# A nanobody against a YCII-related protein

The surface our nanobody covers is a stretch of helix, strand and loop, rich in prolines and aromatic side chains, with polar groups at its margins. It belongs to a YCII-related domain-containing protein from Acidobacteriaceae. Every structure and every change in binding here comes from computation, not measurement.

The target: MELMAHFFIKLIGPRPTFPFDMNESERALMTQHAQYFQERFNQRKVLIYGPVMDPQGPYGMGVLEVADDAEARGIMDADPSVVAGLNRYEMYPMKIGGAQASAV

The starting nanobody: QVQLVESGGGVVQPGRSLRLSCAASGSTLRLVDQGWYRQAPGKQRELVASIQIEVGIINYADSVKGRFTISRDNSKNTMYLQMNSLKPEDTAVYYCYAWYTQKISPNVSSFFYYWGQGTQVTVSS

Folding the sequences together gives this model.
């Protein structure tokens, strides 16, 4: 049995009106970011992700399933939107209390 | 693909009202959030009002609570912002935005964000 670690990610945009007021370069980075996360989801490194509709400013969330903290940081540090300095992230270890399959 | 067109801006005296409209083109995408942000000269953009469609949550910036009302007419695919008791501080370009989703596989949805080109509101004597 392999032991995996889980991390909660909060992906924070540059301003409270983001992403609703993206310019062309920001839109391109967010497209790359979306593809990057979808690939990590296909690899089962991301278990759940998506935007959170916080009325004081939307943010992204994700739950990673990885071997350790170093792998989690490696995934997030390589996100095109983070590399370009568009988004920043907070990362917290977590435990999964339960998970259900959901139709999205 | 989705186009948003604002209308209803103009020049009005303090204390008067305006109603902004945001008409959206038809789409197979599912609308999940729609609202307004504004930018005054020399100021940062700010969220003004929003409707989270599926949960029915409406939010307002503190500066407009009690004076502005956001609403939708689903049959016309149009969102409105009723702006009462207008103040000089409300002078800004007002932009509507819309947040859409589309299921792309059983386990994955994509998200799409659109905004209009803005409509000027000027409140002055």
């Amino acid at each position: 049995m392999e032991l995996m670690a889980h991390f909660f990610i909060k992906l924070i945009g540059p301003r409270p009106t983001f992403p609703f007021d993206m310019n062309e370069s920001e839109r391109a980075l967010m497209t790359q970011h979306a593809q990057y996360f979808q690939e990590r989801f296909n690899q089962r490194k991301v278990l759940i992700y998506g935007p959170v509709m916080d009325p004081q400013g939307p943010y992204g969330m994700g739950v990673l399933e990885v071997a350790d903290d170093a792998e989690a940081r490696g995934i997030m540090d390589a996100d095109p939107s983070v590399v370009a300095g568009l988004n920043r992230y907070e990362m917290y270890p977590m435990k999964i209390g339960g998970a259900q399959a959901s139709a999205v | 693909q989705v186009q948003l067109v604002e209308s209803g801006g103009g020049v009005v005296q303090p204390g008067r009202s305006l109603r902004l409209s945001c008409a959206a083109s038809g789409s197979t995408l599912r609308l999940v959030d729609q609202g307004w942000y504004r930018q005054a000269p020399g100021k940062q953009r700010e969220l003004v009002a929003s409707i989270q469609i599926e949960v029915g949550i409406i939010n307002y910036a503190d500066s407009v609570k009690g004076r502005f009302t956001i609403s939708r007419d689903n049959s016309k695919n149009t969102m409105y912002l009723q702006m009462n008791s207008l103040k000089p501080e409300d002078t800004a370009v007002y932009y509507c935005y819309a947040w859409y989703t589309q299921k792309i596989s059983p386990n994955v949805s994509s998200f799409f964000y659109y905004w209009g080109q803005g409509t000027q509101v000027t409140v002055s004597s």

Numbering runs sequentially along each chain, without an antibody scheme. At the outset, the nanobody's framework and CDR3 gather around the target's Phe20, and CDR3 also reaches target Pro51, Met53 and Phe41. Each round edits the best design so far, which we call the template.

## Round 1: I104L and S109D

With I104L and S109D in CDR3, the design ranks lower than the template. Old and new side chains alike only graze the target, position 104 at Gln38 and position 109 at Val104. Binder Leu47 loses target Thr17, and binder Lys103 loses target Val104. The loop may have shifted, but the contacts offer no clear cause.

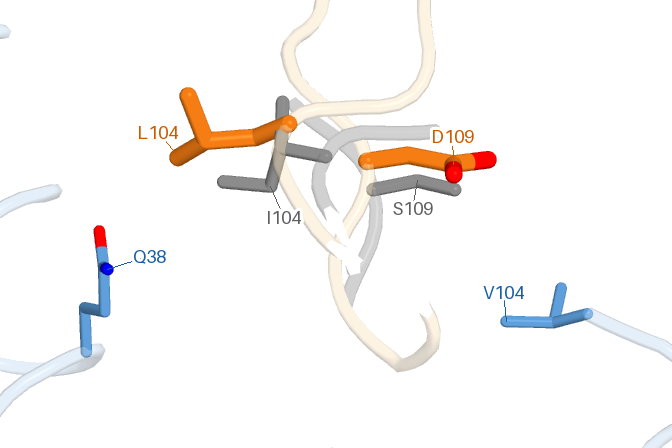
I104L and S109D near target Gln38 and Val104, with old side chains gray, new ones orange and target residues blue. The close-ups each come from a single predicted structure, whose polar contacts are dashed; the text follows the consensus of the predictions, so the two can differ.

## Round 2: S109D, F111L and Y113L

S109D, F111L and Y113L together are computed to be strongly unfavorable, and no reliable pose emerges. In the template, Phe111 rests on target Pro51, while Tyr113 covers target Pro19, Phe20 and Met22. Aromatic faces stack well on proline rings, so leucines may be poor substitutes, although the aspartate could share the blame.

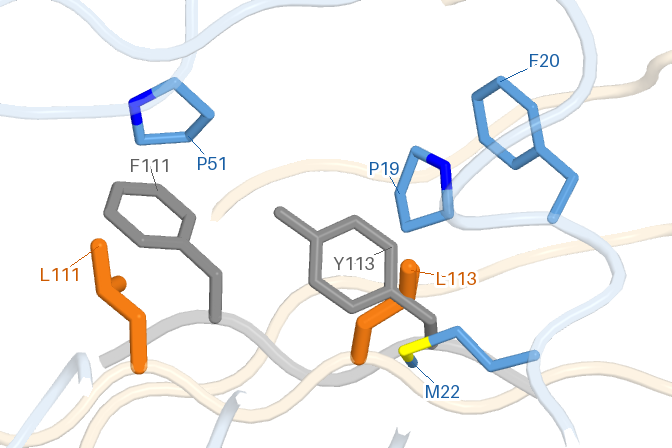
Y113L and F111L beside target Pro19, Phe20, Met22 and Pro51.

## Round 3: Y97E and W99M

Y97E with W99M leaves the nanobody far less likely to bind, by the model. Both original CDR3 rings lean on target Phe20, and Trp99 also spans target Pro51, Met53 and Pro58. The variant has no trustworthy placement to inspect, but burying a glutamate's charge against phenylalanine is a plausible cost.

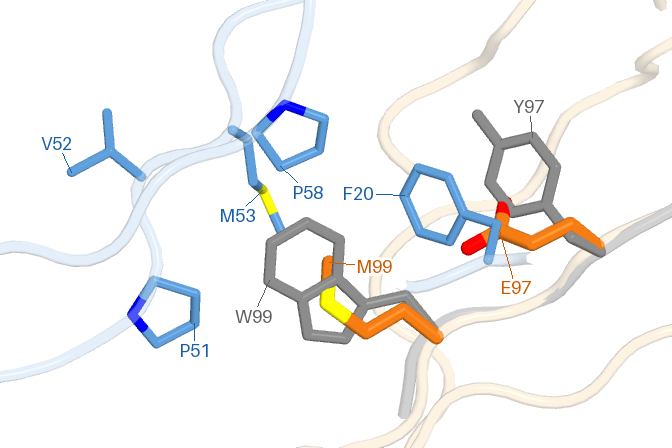
W99M and Y97E laid onto the template's pose, with target Phe20, Pro51, Met53 and Pro58.

## Round 4: W99M and Y113F

W99M paired with Y113F ranks higher. Met99 keeps target Phe20 and Met53 but gives up Pro51 and Pro58. Phe113 retains the tyrosine's packing and its backbone hydrogen bond to target Arg27, so the hydroxyl looks dispensable. In the framework, Leu47 picks up target Pro55, and Arg45 is no longer close to the like charge of target Arg15.

We cannot divide the credit, but methionine's success here points to the glutamate as the trouble in round 3. Both edits enter the template.

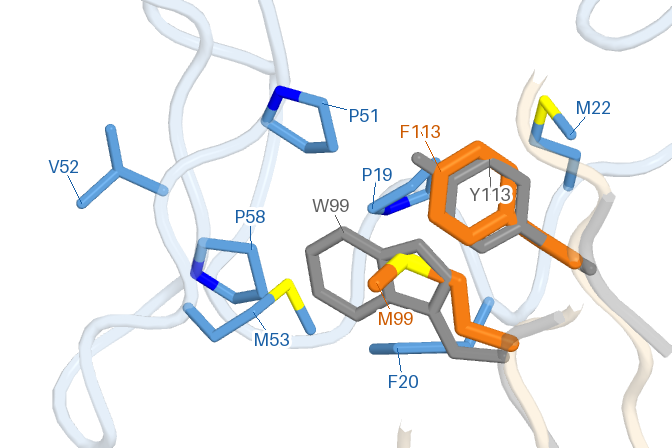
Y113F and W99M among target Pro19, Phe20, Met22, Pro51, Met53 and Pro58.

## Round 5: A98V and Y114V

A98V and Y114V leave the ranking about level, so the template stays. Both CDR3 positions only brush target Phe20, before and after. Binder Tyr37 gains packing on that ring and binder Trp115 trades target Thr17 for Met22 and Arg27, while binder Arg45 loses its salt bridge to target Asp21. These shifts may roughly cancel.

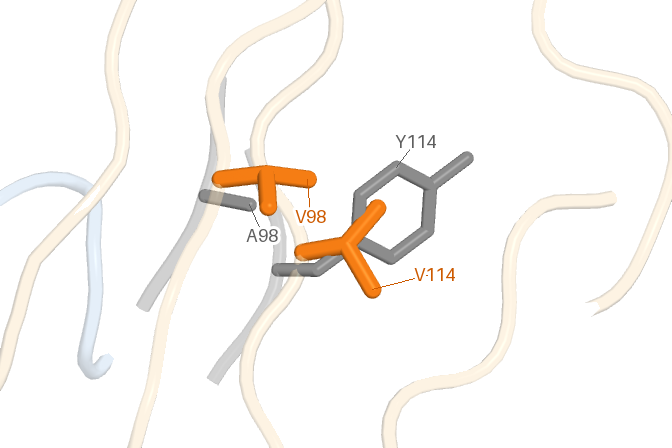
A98V and Y114V, with no target residue close enough to be drawn.

## Round 6: A98Y and I104R

The pair A98Y and I104R ranks far lower, with no dependable pose. The original Ala98 hardly meets target Phe20, and Ile104 hardly meets target Gln38, so little direct contact is at stake. Perhaps tyrosine is too bulky for the base of CDR3, though the arginine's new charge may also matter.

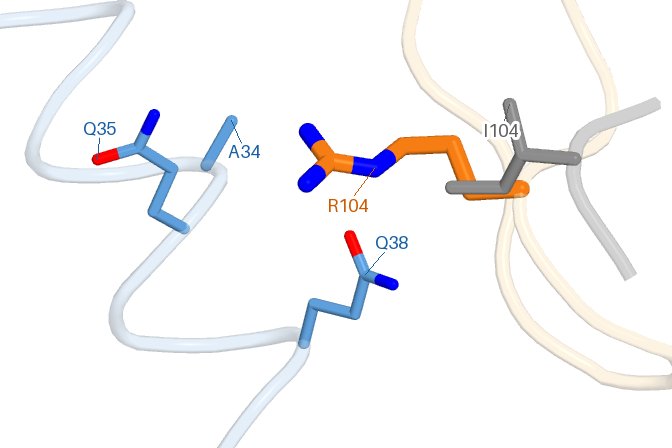
I104R laid onto the template's pose, near target Ala34, Gln35 and Gln38.

## Round 7: P106Y and Y114H

P106Y with Y114H is computed to be roughly neutral, and neither is kept. Tyr106 skims target Val104 just as the proline does, and His114 gives up the tyrosine's faint touch on target Phe20. Both positions seem too peripheral for these changes to count for much.

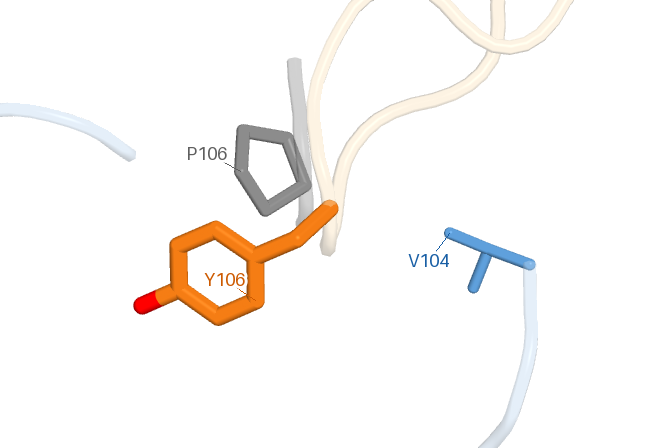
P106Y beside target Val104.

## Round 8: I104T and P106A

After I104T and P106A, the nanobody is about as likely to bind, by the model. Thr104 loses the isoleucine's marginal contact with target Gln38, and Ala106 stays at the fringe of target Val104. This part of CDR3 apparently does not depend on proline's rigidity. The template is unchanged.

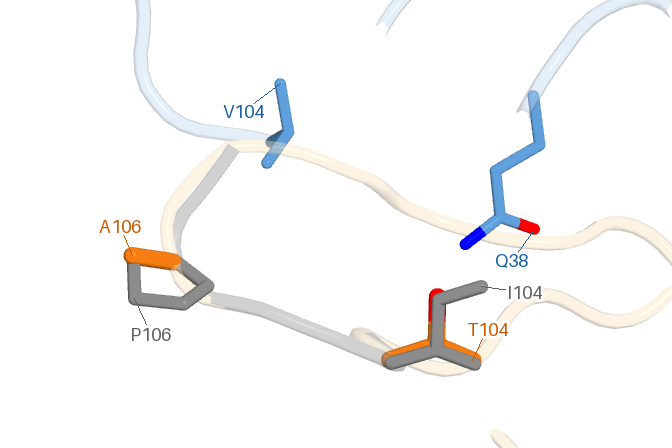
P106A and I104T near target Gln38 and Val104.

## Round 9: A98F and M99I

Combining A98F with M99I is computed to be highly unfavorable. Ile99 reaches target Phe20 and Met53, as methionine does, while Phe98 finds no lasting contact with the target. The contacts do not explain the drop. Still, as in round 6, an aromatic at 98 accompanies a large loss, whereas valine is tolerated, which suggests limited room.

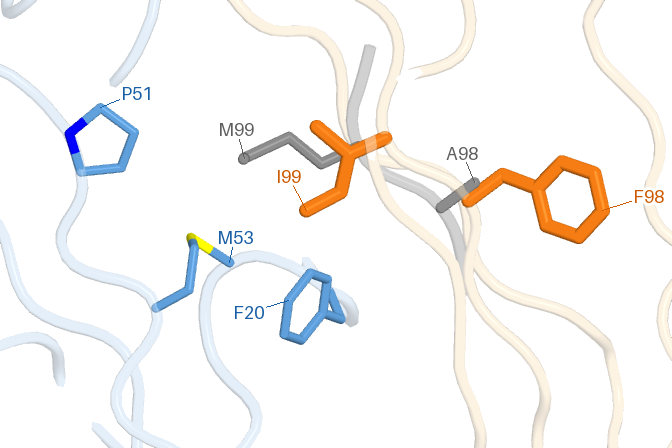
M99I and A98F with target Phe20, Pro51 and Met53.

## Round 10: M99V, F111L and F113H

M99V, F111L and F113H rank far below the template, and the model cannot place the variant with confidence. Valine shortens the side chain that reaches target Phe20 and Met53, leucine removes the ring on target Pro51, and histidine brings polarity to target Pro19, Phe20 and Met22. Any of these could weaken the nonpolar center of the interface.

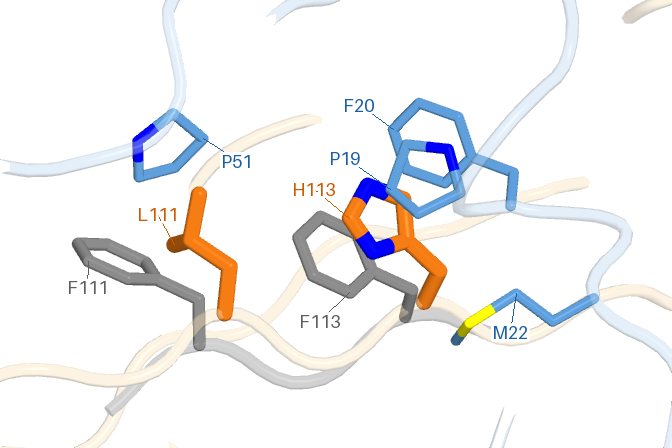
F113H and F111L laid onto the template's pose, with target Pro19, Phe20, Met22 and Pro51.

## Round 11: Y97V and V108Q

Y97V and V108Q make binding more likely, by the model. Val97 still touches target Phe20, and binder Tyr37 now packs there too, although Met99 lets go of it. At 108, valine lies against target Gln38 and Phe41. The longer glutamine keeps Phe41, reaches target Tyr49 and forms hydrogen bonds with Tyr49 and Asn42. Nearby, binder Ile104 settles on target Gln38, and binder Ser110 hydrogen-bonds to it.

An amide on a nonpolar stem seems well matched to this aromatic and polar margin, though neither edit is tested alone. Both are carried forward.

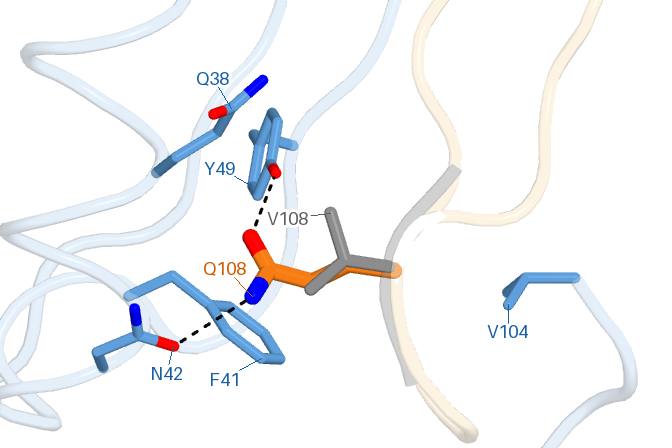
V108Q with target Gln38, Phe41, Asn42 and Tyr49.

## Round 12: F111K and F113Y

With F111K and F113Y, the ranking falls steeply and no credible pose remains. Both template phenylalanines now lie on target Pro51, with Phe113 also covering Pro19 and Phe20. Since the starting design accommodates Tyr113, the likelier culprit is lysine, which puts a charge on a nonpolar surface.

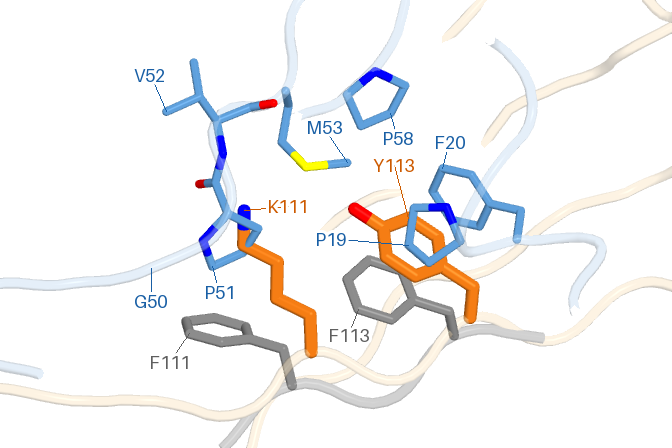
F113Y and F111K laid onto the template's pose, with target Pro19, Phe20, Pro51 and Met53.

## Round 13: V97Y, M99Y and S109F

V97Y, M99Y and S109F make the design much less likely to bind, by the model. Tyr97 keeps target Phe20, and Tyr99 adds target Phe20 and Pro51 to methionine's contact with Met53. Phe109, however, abandons the serine's packing on target Val104 and only grazes Tyr49. The added rings may crowd the loop; broader contact does not guarantee a better prediction.

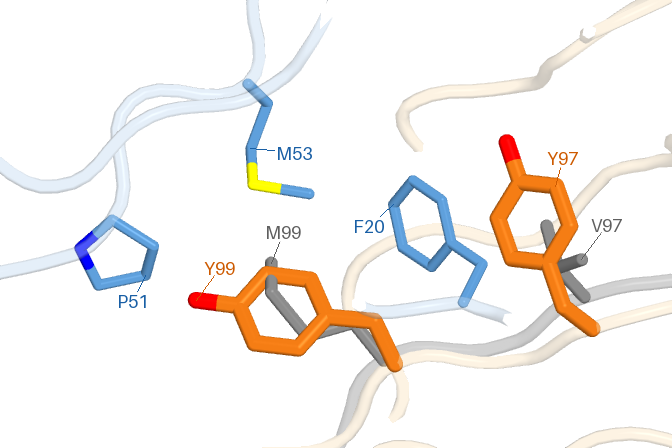
M99Y and V97Y against target Phe20, Pro51 and Met53.

## Round 14: I104L and Q108F

I104L with Q108F is computed to be unfavorable. Phe108 lies against target Gln38, Phe41 and Tyr49, but its ring cannot make glutamine's hydrogen bonds to Asn42 and Tyr49. Leu104 eases off target Gln38, and binder Ser110 loses its hydrogen bond there. The lost polar contacts are a reasonable explanation, though I104L also features in the lower-ranked design of round 1.

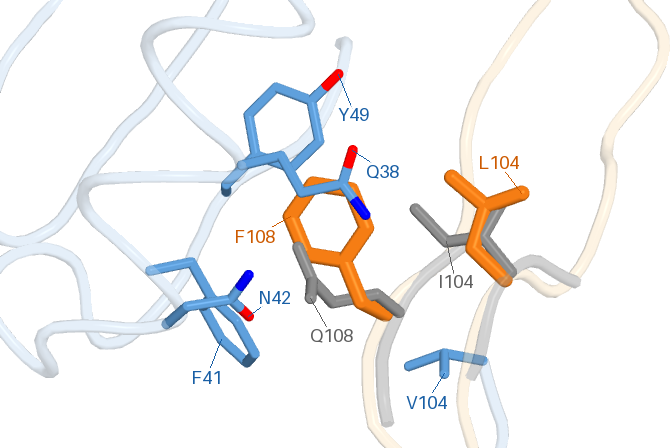
Q108F and I104L with target Gln38, Phe41, Asn42 and Tyr49.

## Round 15: F111V and F113I

The design carrying F111V and F113I ranks much lower. Val111 still meets target Pro51. Ile113 keeps target Pro19, Phe20 and the backbone hydrogen bond to Arg27, but no longer reaches Pro51. In the framework, Arg45 loses its salt bridge to target Asp21 and Leu47 leaves target Pro55. Both replacements are hydrophobic, so the size and flatness of the rings probably matter.

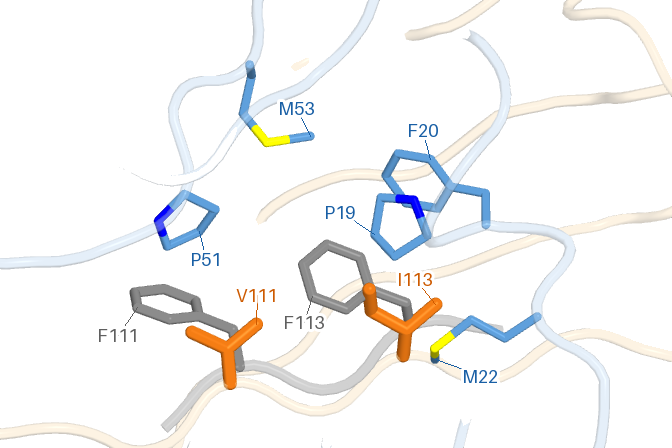
F113I and F111V with target Pro19, Phe20, Met22 and Pro51.

## Round 16: D33F, N107R and S109A

D33F, N107R and S109A are computed to be favorable. In CDR1, Asp33 scarcely reaches target Met53, whereas Phe33 packs against both Met53 and Phe20. Arg107 keeps the asparagine's contact with target Phe41, and Ala109 keeps the serine's with target Val104. Binder Lys103 also reaches that valine, and binder Trp115 gains a hydrogen bond with target Phe20, backbone to backbone.

Replacing a charge with a ring beside nonpolar residues is an attractive explanation, but the edits are not separated. All three join the template.

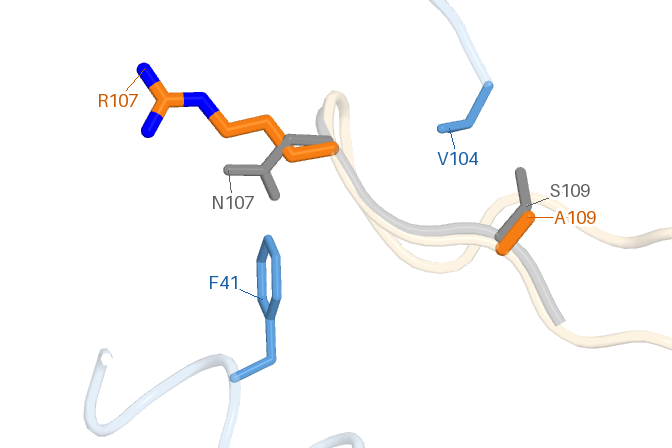
N107R and S109A beside target Phe41 and Val104.

## The resulting design

The round 16 design is the best overall. It ranks far above the start, with a confidently predicted interface, and carries D33F, Y97V, W99M, N107R, V108Q, S109A and Y113F.

Its sequence: QVQLVESGGGVVQPGRSLRLSCAASGSTLRLVFQGWYRQAPGKQRELVASIQIEVGIINYADSVKGRFTISRDNSKNTMYLQMNSLKPEDTAVYYCVAMYTQKISPRQASFFFYWGQGTQVTVSS

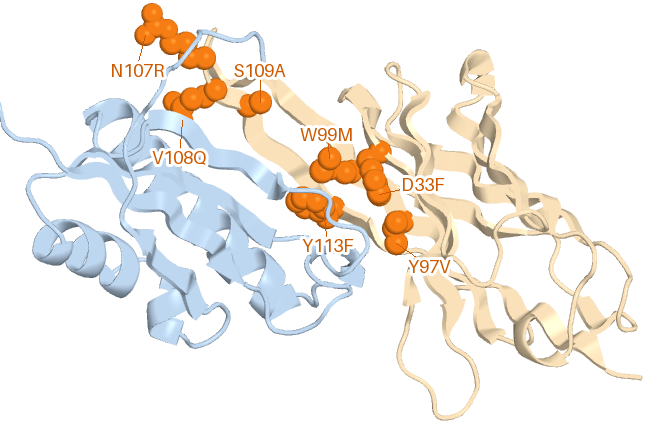
The final complex, with the target pale blue, the nanobody pale orange and side chains that differ from the start as orange spheres.

## What this target wants

The predictions favor a nonpolar cover over target Pro19, Phe20, Pro51 and Met53. On the binder, that means aromatic rings at 111 and 113, with Phe33, Val97 and Met99 alongside. The framework contributes through Tyr37 and Trp115 on target Phe20, Leu47 on target Pro55, and the salt bridge from Arg45 to target Asp21.

At the margin, they favor hydrogen-bonding side chains: binder Gln108 for target Asn42 and Tyr49, and binder Ser110 for target Gln38, with binder Ile104 packed nearby. Small residues suit binder positions 98 and 109, while 106 and 114 appear permissive.

The predictions argue against charges at binder positions 97 and 111, aliphatic replacements at 111 and 113, aromatics at 98, and trading Gln108 for a purely nonpolar ring. Because the edits come in groups, each of these preferences remains an inference.